The target is a toxin from Limosilactobacillus reuteri.

Target sequence: MGDGDILLNPSVSNTKMYETLQEEIAHYDTTVGDIVTEDTIDSRKQEHRARSLAMTRAVSLDKLIYCHNHGLWELDEIADYCNVDVEYLTDAINNYRVKRGLTFAYKGYRFDLRKNVKIEKI

Starting minibinder: SNKEELKLILYELLKFAVREMGIDDEKEIEEKVEDVDEDMTLGDVINIVVDFMFAKGASDRQLRKFWPLAIRLLRVAREEALRNQ

Backbone model:
Amino acid sequence: MGDGDILLNPSVSNTKMYETLQEEIAHYDTTVGDIVTEDTIDSRKQEHRARSLAMTRAVSLDKLIYCHNHGLWELDEIADYCNVDVEYLTDAINNYRVKRGLTFAYKGYRFDLRKNVKIEKI
Amino acid sequence: SNKEELKLILYELLKFAVREMGIDDEKEIEEKVEDVDEDMTLGDVINIVVDFMFAKGASDRQLRKFWPLAIRLLRVAREEALRNQ
């Protein structure tokens, strides 16, 4: 299936629609402020920026902390909580590895992403 | 102002959501609208409604009514912003 109008396809899952919405939001946020310049943003770079922002919003570090603290430790349980599919969750975790590194601190928790998502209170 | 436009949009989207879910939450709607600030984007407003619908236990059917509305709003808003550059 190409990138046709997802809004008209009733077989598209609820999680896919939510993921699409988050990418549309990120696309809006990353393009409106950049239009005023003659320096054209590389369309591949623009798409990468939007996707990265969408993933950090849909699978936020706050949601990962919530999952850790509430016994949602398996990838499918985390994905269900975030309303994304597991493939999207995996991409989001990889995105954090690129943006923040394999280990980092956030809001008093240490994240260790070397294997899966491992969180501990500091 | 941008804040006043976003408040109107948030109000209308929350009214849509409560109508679809068959709930009466006018006080919470007013509280969320009051919390809109000048640094918010249209995306922030849409996510407030999404989070509200999730928190209220919206069904797949109810959410599927909202997704196209939100996506079309974003596409129209972006086209308008580009046209006004």
């Amino acid at each position: 299936m190409g990138d046709g109008d997802i809004l008209l396809n009733p077989s598209v899952s609820n999680t896919k629609m939510y993921e699409t919405l988050q990418e549309e939001i990120a696309h809006y946020d990353t393009t409106v402020g950049d239009i005023v310049t003659e320096d054209t943003i590389d369309s591949r770079k623009q798409e990468h920026r939007a996707r990265s922002l969408a993933m950090t919003r849909a699978v936020s570090l706050d949601k990962l902390i919530y999952c850790h603290n509430h016994g949602l430790w398996e990838l499918d349980e985390i994905a269900d909580y975030c309303n994304v599919d597991v493939e999207y969750l995996t991409d989001a975790i990889n995105n954090y590895r690129v943006k923040r590194g394999l280990t980092f601190a956030y809001k008093g928790y240490r994240f260790d992403l070397r294997k899966n998502v491992k969180i501990e209170k500091i | 102002s941008n804040k006043e436009e976003l408040k109107l949009i948030l109000y209308e989207l929350l009214k849509f959501a409560v109508r679809e879910m068959g709930i009466d939450d006018e006080k919470e709607i007013e509280e969320k609208v009051e919390d809109v600030d000048e640094d918010m984007t249209l995306g922030d407003v849409i996510n407030i409604v999404v989070d509200f619908m999730f928190a209220k236990g919206a069904s797949d059917r109810q959410l599927r009514k909202f997704w196209p509305l939100a996506i079309r709003l974003l596409r129209v808003a972006r086209e308008e912003a580009l046209r006004n550059q």

All structures and binding outcomes here are computational predictions; none has been measured.

Round 1. Compared with the starting design, the binder carrying W67Y/R72K shows a gain in predicted affinity. On helix 4, Y67 keeps tryptophan's packing against target M17, Y18 and L21, but hydrogen-bonds to target N83 instead of N14. Target N14 now bonds to binder D60 and R64. K72 only grazes target L7, so the rearranged hydrogen bonds are the likelier cause. This variant becomes the parent.

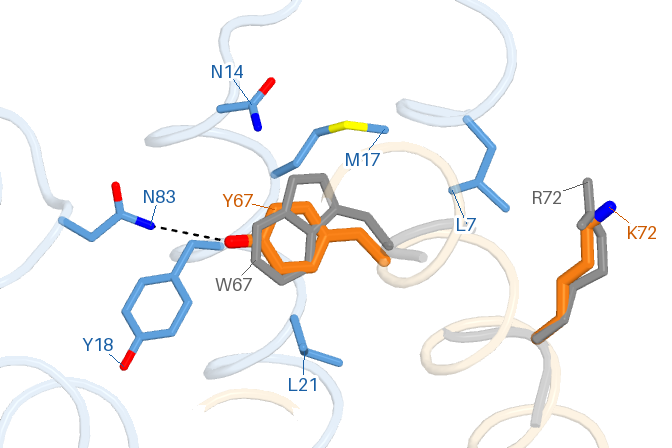
W67Y/R72K, with old side chains gray, new ones orange, and target residues including N14, Y18 and N83 blue. These views use one predicted model apiece and draw its polar contacts as dashes; some don't hold up in repeat predictions, and the text doesn't count them.

Round 2. After R64L/R78L, predicted affinity is about the same. L64 trades arginine's hydrogen bonds to target V12 and N14 for added packing on P10 and S13, while L78 still rests on target Y28 and T31. Nonpolar contact may offset the lost bonds. The parent stays.

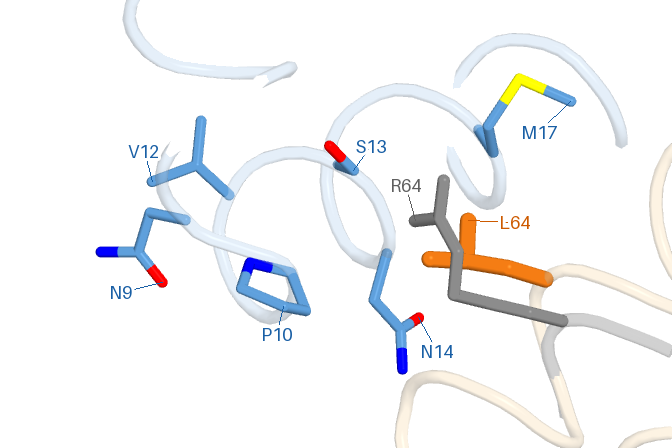
R64L beside target P10, V12, S13 and N14.

Round 3. The N47L/S59K variant is evaluated; predicted verdict: beneficial. On helix 3, position 47 gives up a hydrogen bond to target Q22 and lies against I25 and R57, whose aliphatic portions plausibly suit leucine. K59, in a loop, has no lasting target contact, though its contribution is not isolated. Both mutations carry forward.

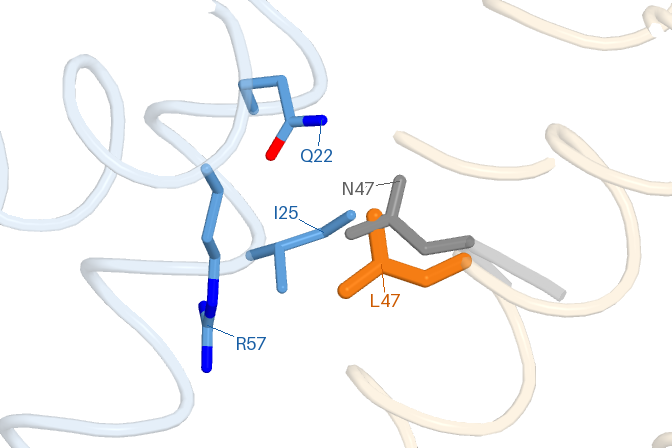
N47L with target Q22, I25 and R57.

Round 4. Predicted affinity after L47N/Y67F: reduced. N47 returns to target Q22, leaving I25 and R57. F67 preserves the ring packing but lacks the hydroxyl that bonds to target N83. Either loss could matter, and the parent is kept.

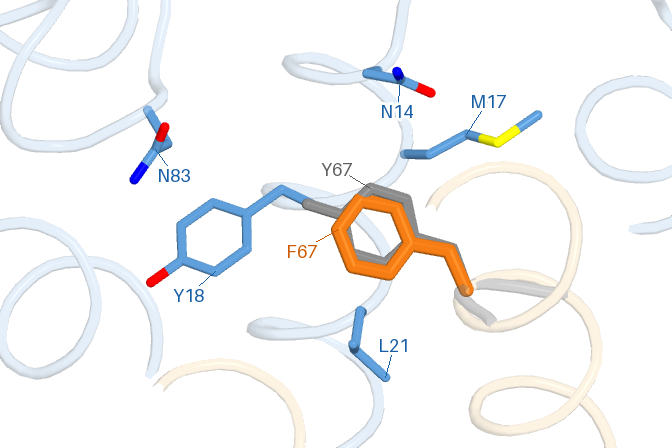
Y67F among target M17, Y18, L21 and N83.

Round 5. With A70E/R75L, modelled association seems to deteriorate sharply. No reliable pose emerges. In the parent, A70 sits against target L21 and R75 forms a salt bridge with target E24. The pair probably pushes a charge against a hydrophobic patch while removing a favorable charge pairing.

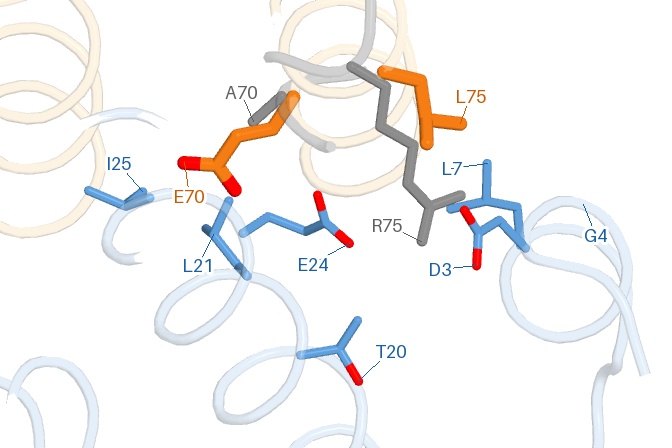
A70E/R75L laid onto the parent's pose, near target L21 and E24.

Round 6. Relative to the parent, the binder carrying L47N/F54M shows a large loss of predicted affinity. N47 again swaps packing for the bond to target Q22. Further along helix 3, M54 keeps target Y18 but loses N83. The drop exceeds that of round 4, which shares L47N, suggesting that the ring at 54 is useful.

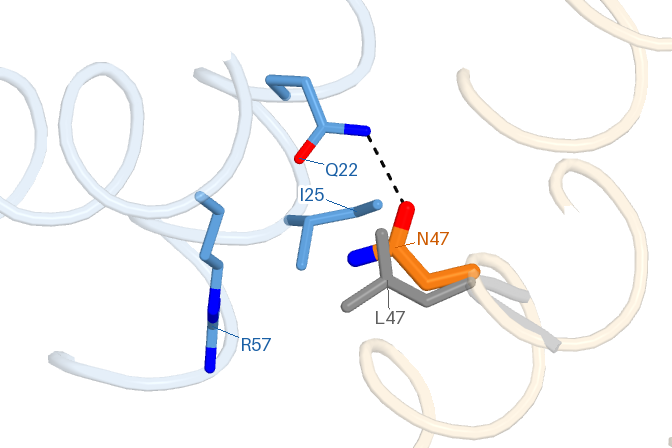
L47N with target Q22, I25 and R57.

Round 7. After G43N/R64D, predicted affinity is much lower. The binder cannot be placed with confidence. The parent's G43, on helix 3, lies close to target I25, Y28 and D29, where asparagine may not fit. Aspartate at 64 is probably too short to reproduce arginine's bonds to target N14 and the V12 backbone.

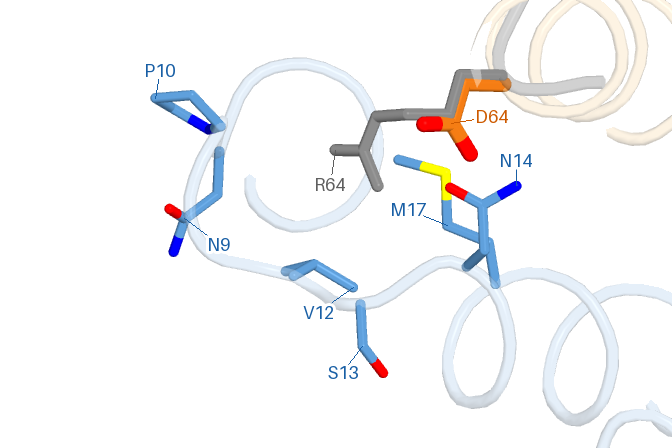
R64D overlaid on the parent's pose, near target V12, N14 and M17.

Round 8. The R64W/A81I variant is evaluated; predicted verdict: strongly detrimental. Its binding mode is uncertain. Leucine was tolerated at 64 in round 2, so tryptophan's bulk is a likelier problem than the loss of arginine. Branched isoleucine may also fit poorly where A81 meets target V32.

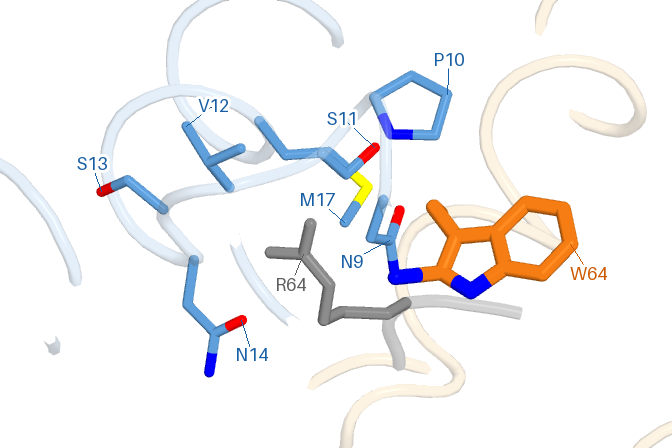
R64W beside target P10, V12, N14 and M17.

Round 9. Expected affinity after Y67F/I71A: reduced. The bond from position 67 to target N83 disappears again. I71, in the middle of helix 4, fills the space among target L7, T20, L21 and E24, whereas alanine only skims that surface and probably leaves a gap. Binder D60 and R64 also lose their bonds to target N14.

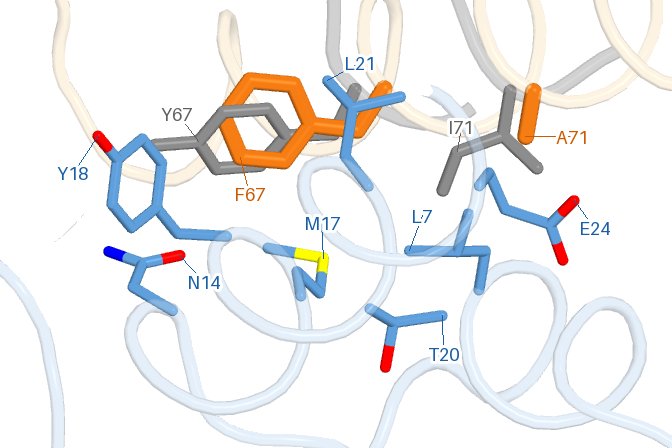
Y67F/I71A with target L7, Y18, T20, L21 and E24.

Round 10. With L47D/A77K, modelled association seems to weaken. D47 hydrogen-bonds to target Q22, and both it and binder D44 form salt bridges with target R57. K77, like alanine, only brushes target Y28. The new polar contacts may not repay the cost of desolvation and the lost packing on target I25.

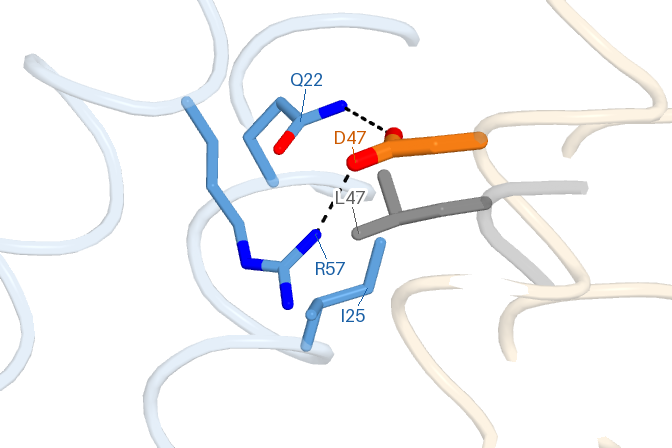
L47D with target Q22, I25 and R57.

Round 11. Against the parent, the binder carrying G43A/A70R shows a large loss of computed affinity. There is no dependable model of the complex. Both mutations enlarge small residues facing the target helix, near its I25 and L21 respectively, so crowding is plausible. Either charge at 70 has now accompanied a steep drop.

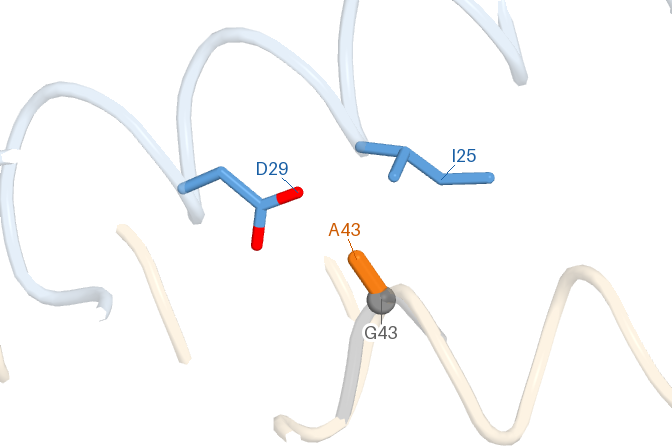
G43A laid onto the parent's pose, beside target I25 and D29.

Round 12. After L63A/I71L, predicted affinity is far lower. Position 63 remains in marginal contact with target N14. L71 keeps target L7 and E24 but loses T20 and L21, and binder D60 and R64 no longer bond to target N14. Shape seems to matter at 71, although L63A could also unsettle helix 4.

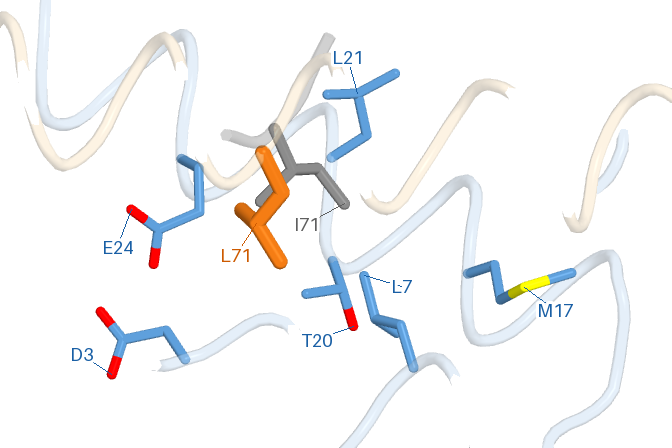
I71L among target L7, T20, L21 and E24.

Round 13. The G43A/P68A variant is evaluated; predicted verdict: strongly detrimental. A43 presses on target I25, while A68 loosens proline's contact with target L7. Binder L47, V50 and F54 lose packing on target R57, Y18 and N83, respectively. The added methyl at 43 may wedge helix 3 away from the target.

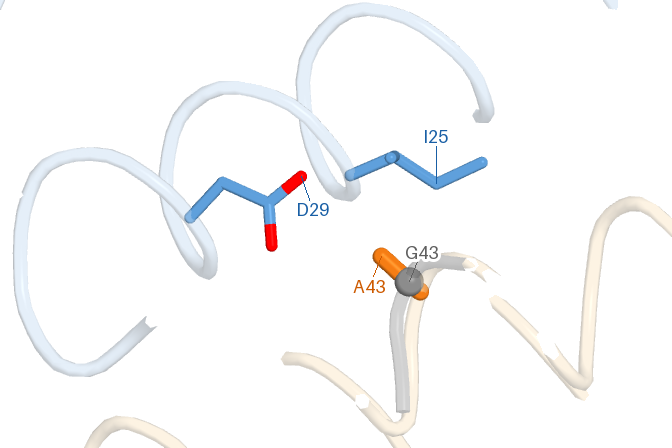
G43A beside target I25 and D29.

Round 14. Predicted affinity after K72Q/L74F: greatly reduced. No convincing pose is found. The parent's K72 is peripheral, but L74 nestles among target E24, I25 and Y28. A rigid phenyl ring may be too large for that site.

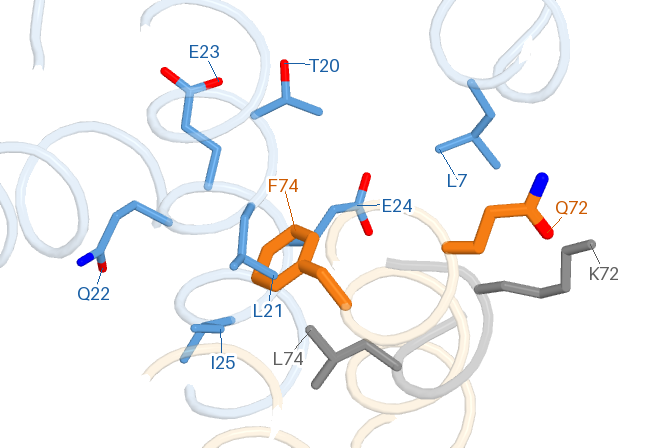
K72Q/L74F overlaid on the parent's pose, near target L7, L21, E24 and I25.

Round 15. With K3E/A81L, modelled association seems to improve. Near the end of helix 4, A81 touched target V32, whereas L81 reaches target Y28, whose ring offers a good surface for leucine. Position 3, on helix 1, has no stable target contact before or after, so any effect there is presumably indirect. Both mutations enter the parent.

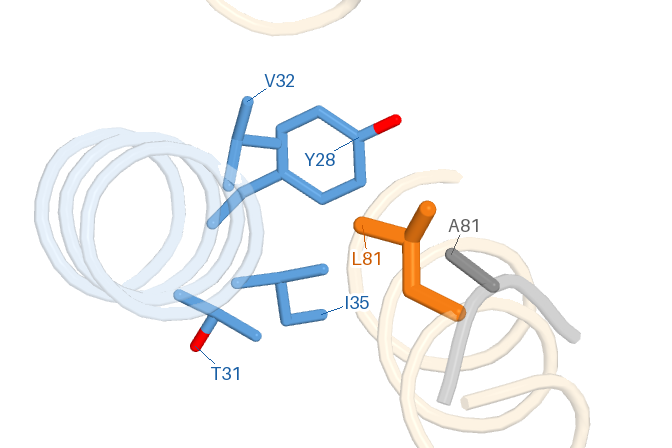
A81L with target Y28, T31, V32 and I35.

Round 16. Compared with the new parent, the binder carrying D44Y/L81W shows a large loss of predicted affinity. Y44 removes a like charge near target D29 but finds no partner. W81 leaves target Y28 for T31 and V32. Binder L47 also loses target R57, and binder R78 its bond to target Q46. These losses apparently outweigh any relief of repulsion.

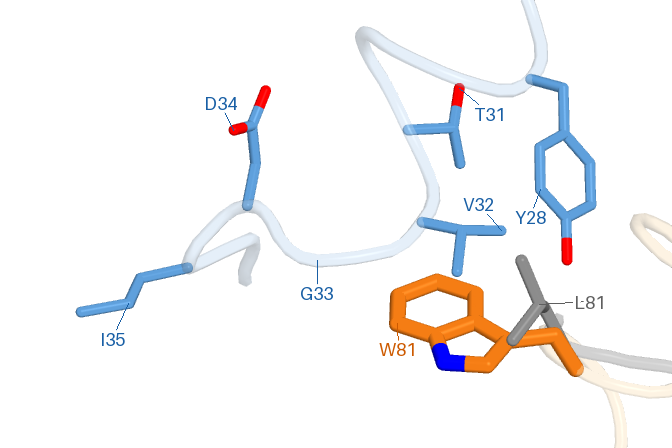
L81W near target Y28, T31 and V32.

Round 17. After A77M/L81F, expected affinity is lower. M77 makes less contact with target Y28 than alanine did, and F81 moves to target V32 and I35. Binder R78 gains a salt bridge with target E24 but loses its bonds to T31 and Q46. As in round 16, reduced coverage of target Y28 may contribute.

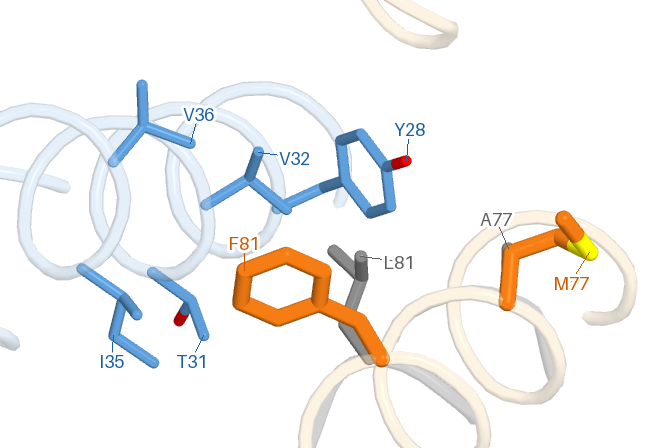
A77M/L81F with target Y28, T31, V32 and I35.

Round 18. The L63E/I71M variant is evaluated; predicted verdict: strongly detrimental. The pose is too uncertain for contacts to explain the result. Flexible methionine may not match isoleucine's fit against target T20 and L21, and E63 introduces a charge at a previously nonpolar position.

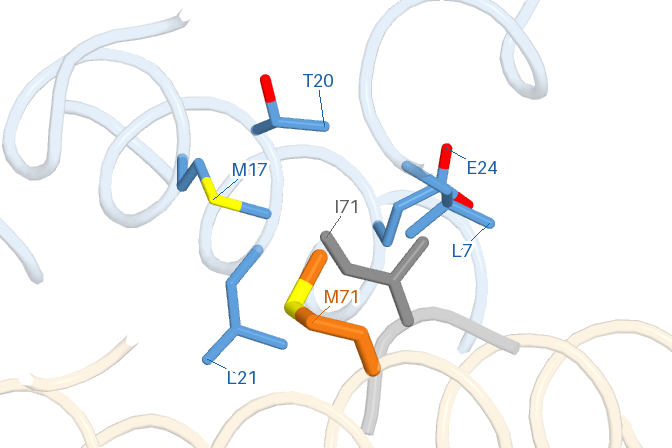
I71M laid onto the parent's pose, among target L7, T20, L21 and E24.

The best design is the parent from round 15, carrying K3E/N47L/S59K/W67Y/R72K/A81L, and it is predicted to bind far better than the start.

Final sequence: SNEEELKLILYELLKFAVREMGIDDEKEIEEKVEDVDEDMTLGDVILIVVDFMFAKGAKDRQLRKFYPLAIKLLRVAREELLRNQ

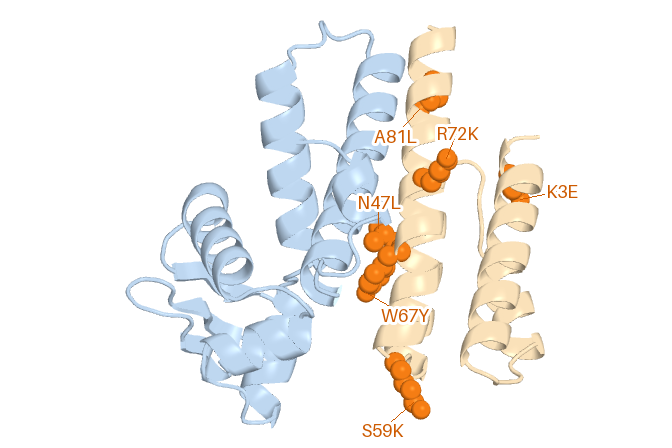
The final complex, with the target pale blue, the binder pale orange and side chains that differ from the start as orange spheres.

The predictions favor a closely fitted, largely nonpolar face on binder helices 3 and 4, covering target M17, Y18, L21, I25 and Y28. In the binder, that means isoleucine at 71, leucine at 47, 74 and 81, phenylalanine at 54, and tyrosine at 67, whose hydroxyl reaches target N83. Polar contacts line the edges: binder D60 and R64 with target N14, binder R75 with target E24, and binder R78 with target T31 and Q46. Leucines at 64 and 78 are nevertheless tolerated in an earlier parent.

The predictions also favor keeping G43 and A70 small. They disfavor aromatic rings at 64, 74 and 81, short polar residues at 47, and even conservative replacements of I71. Because every round pairs two mutations, these preferences for individual positions remain inferences.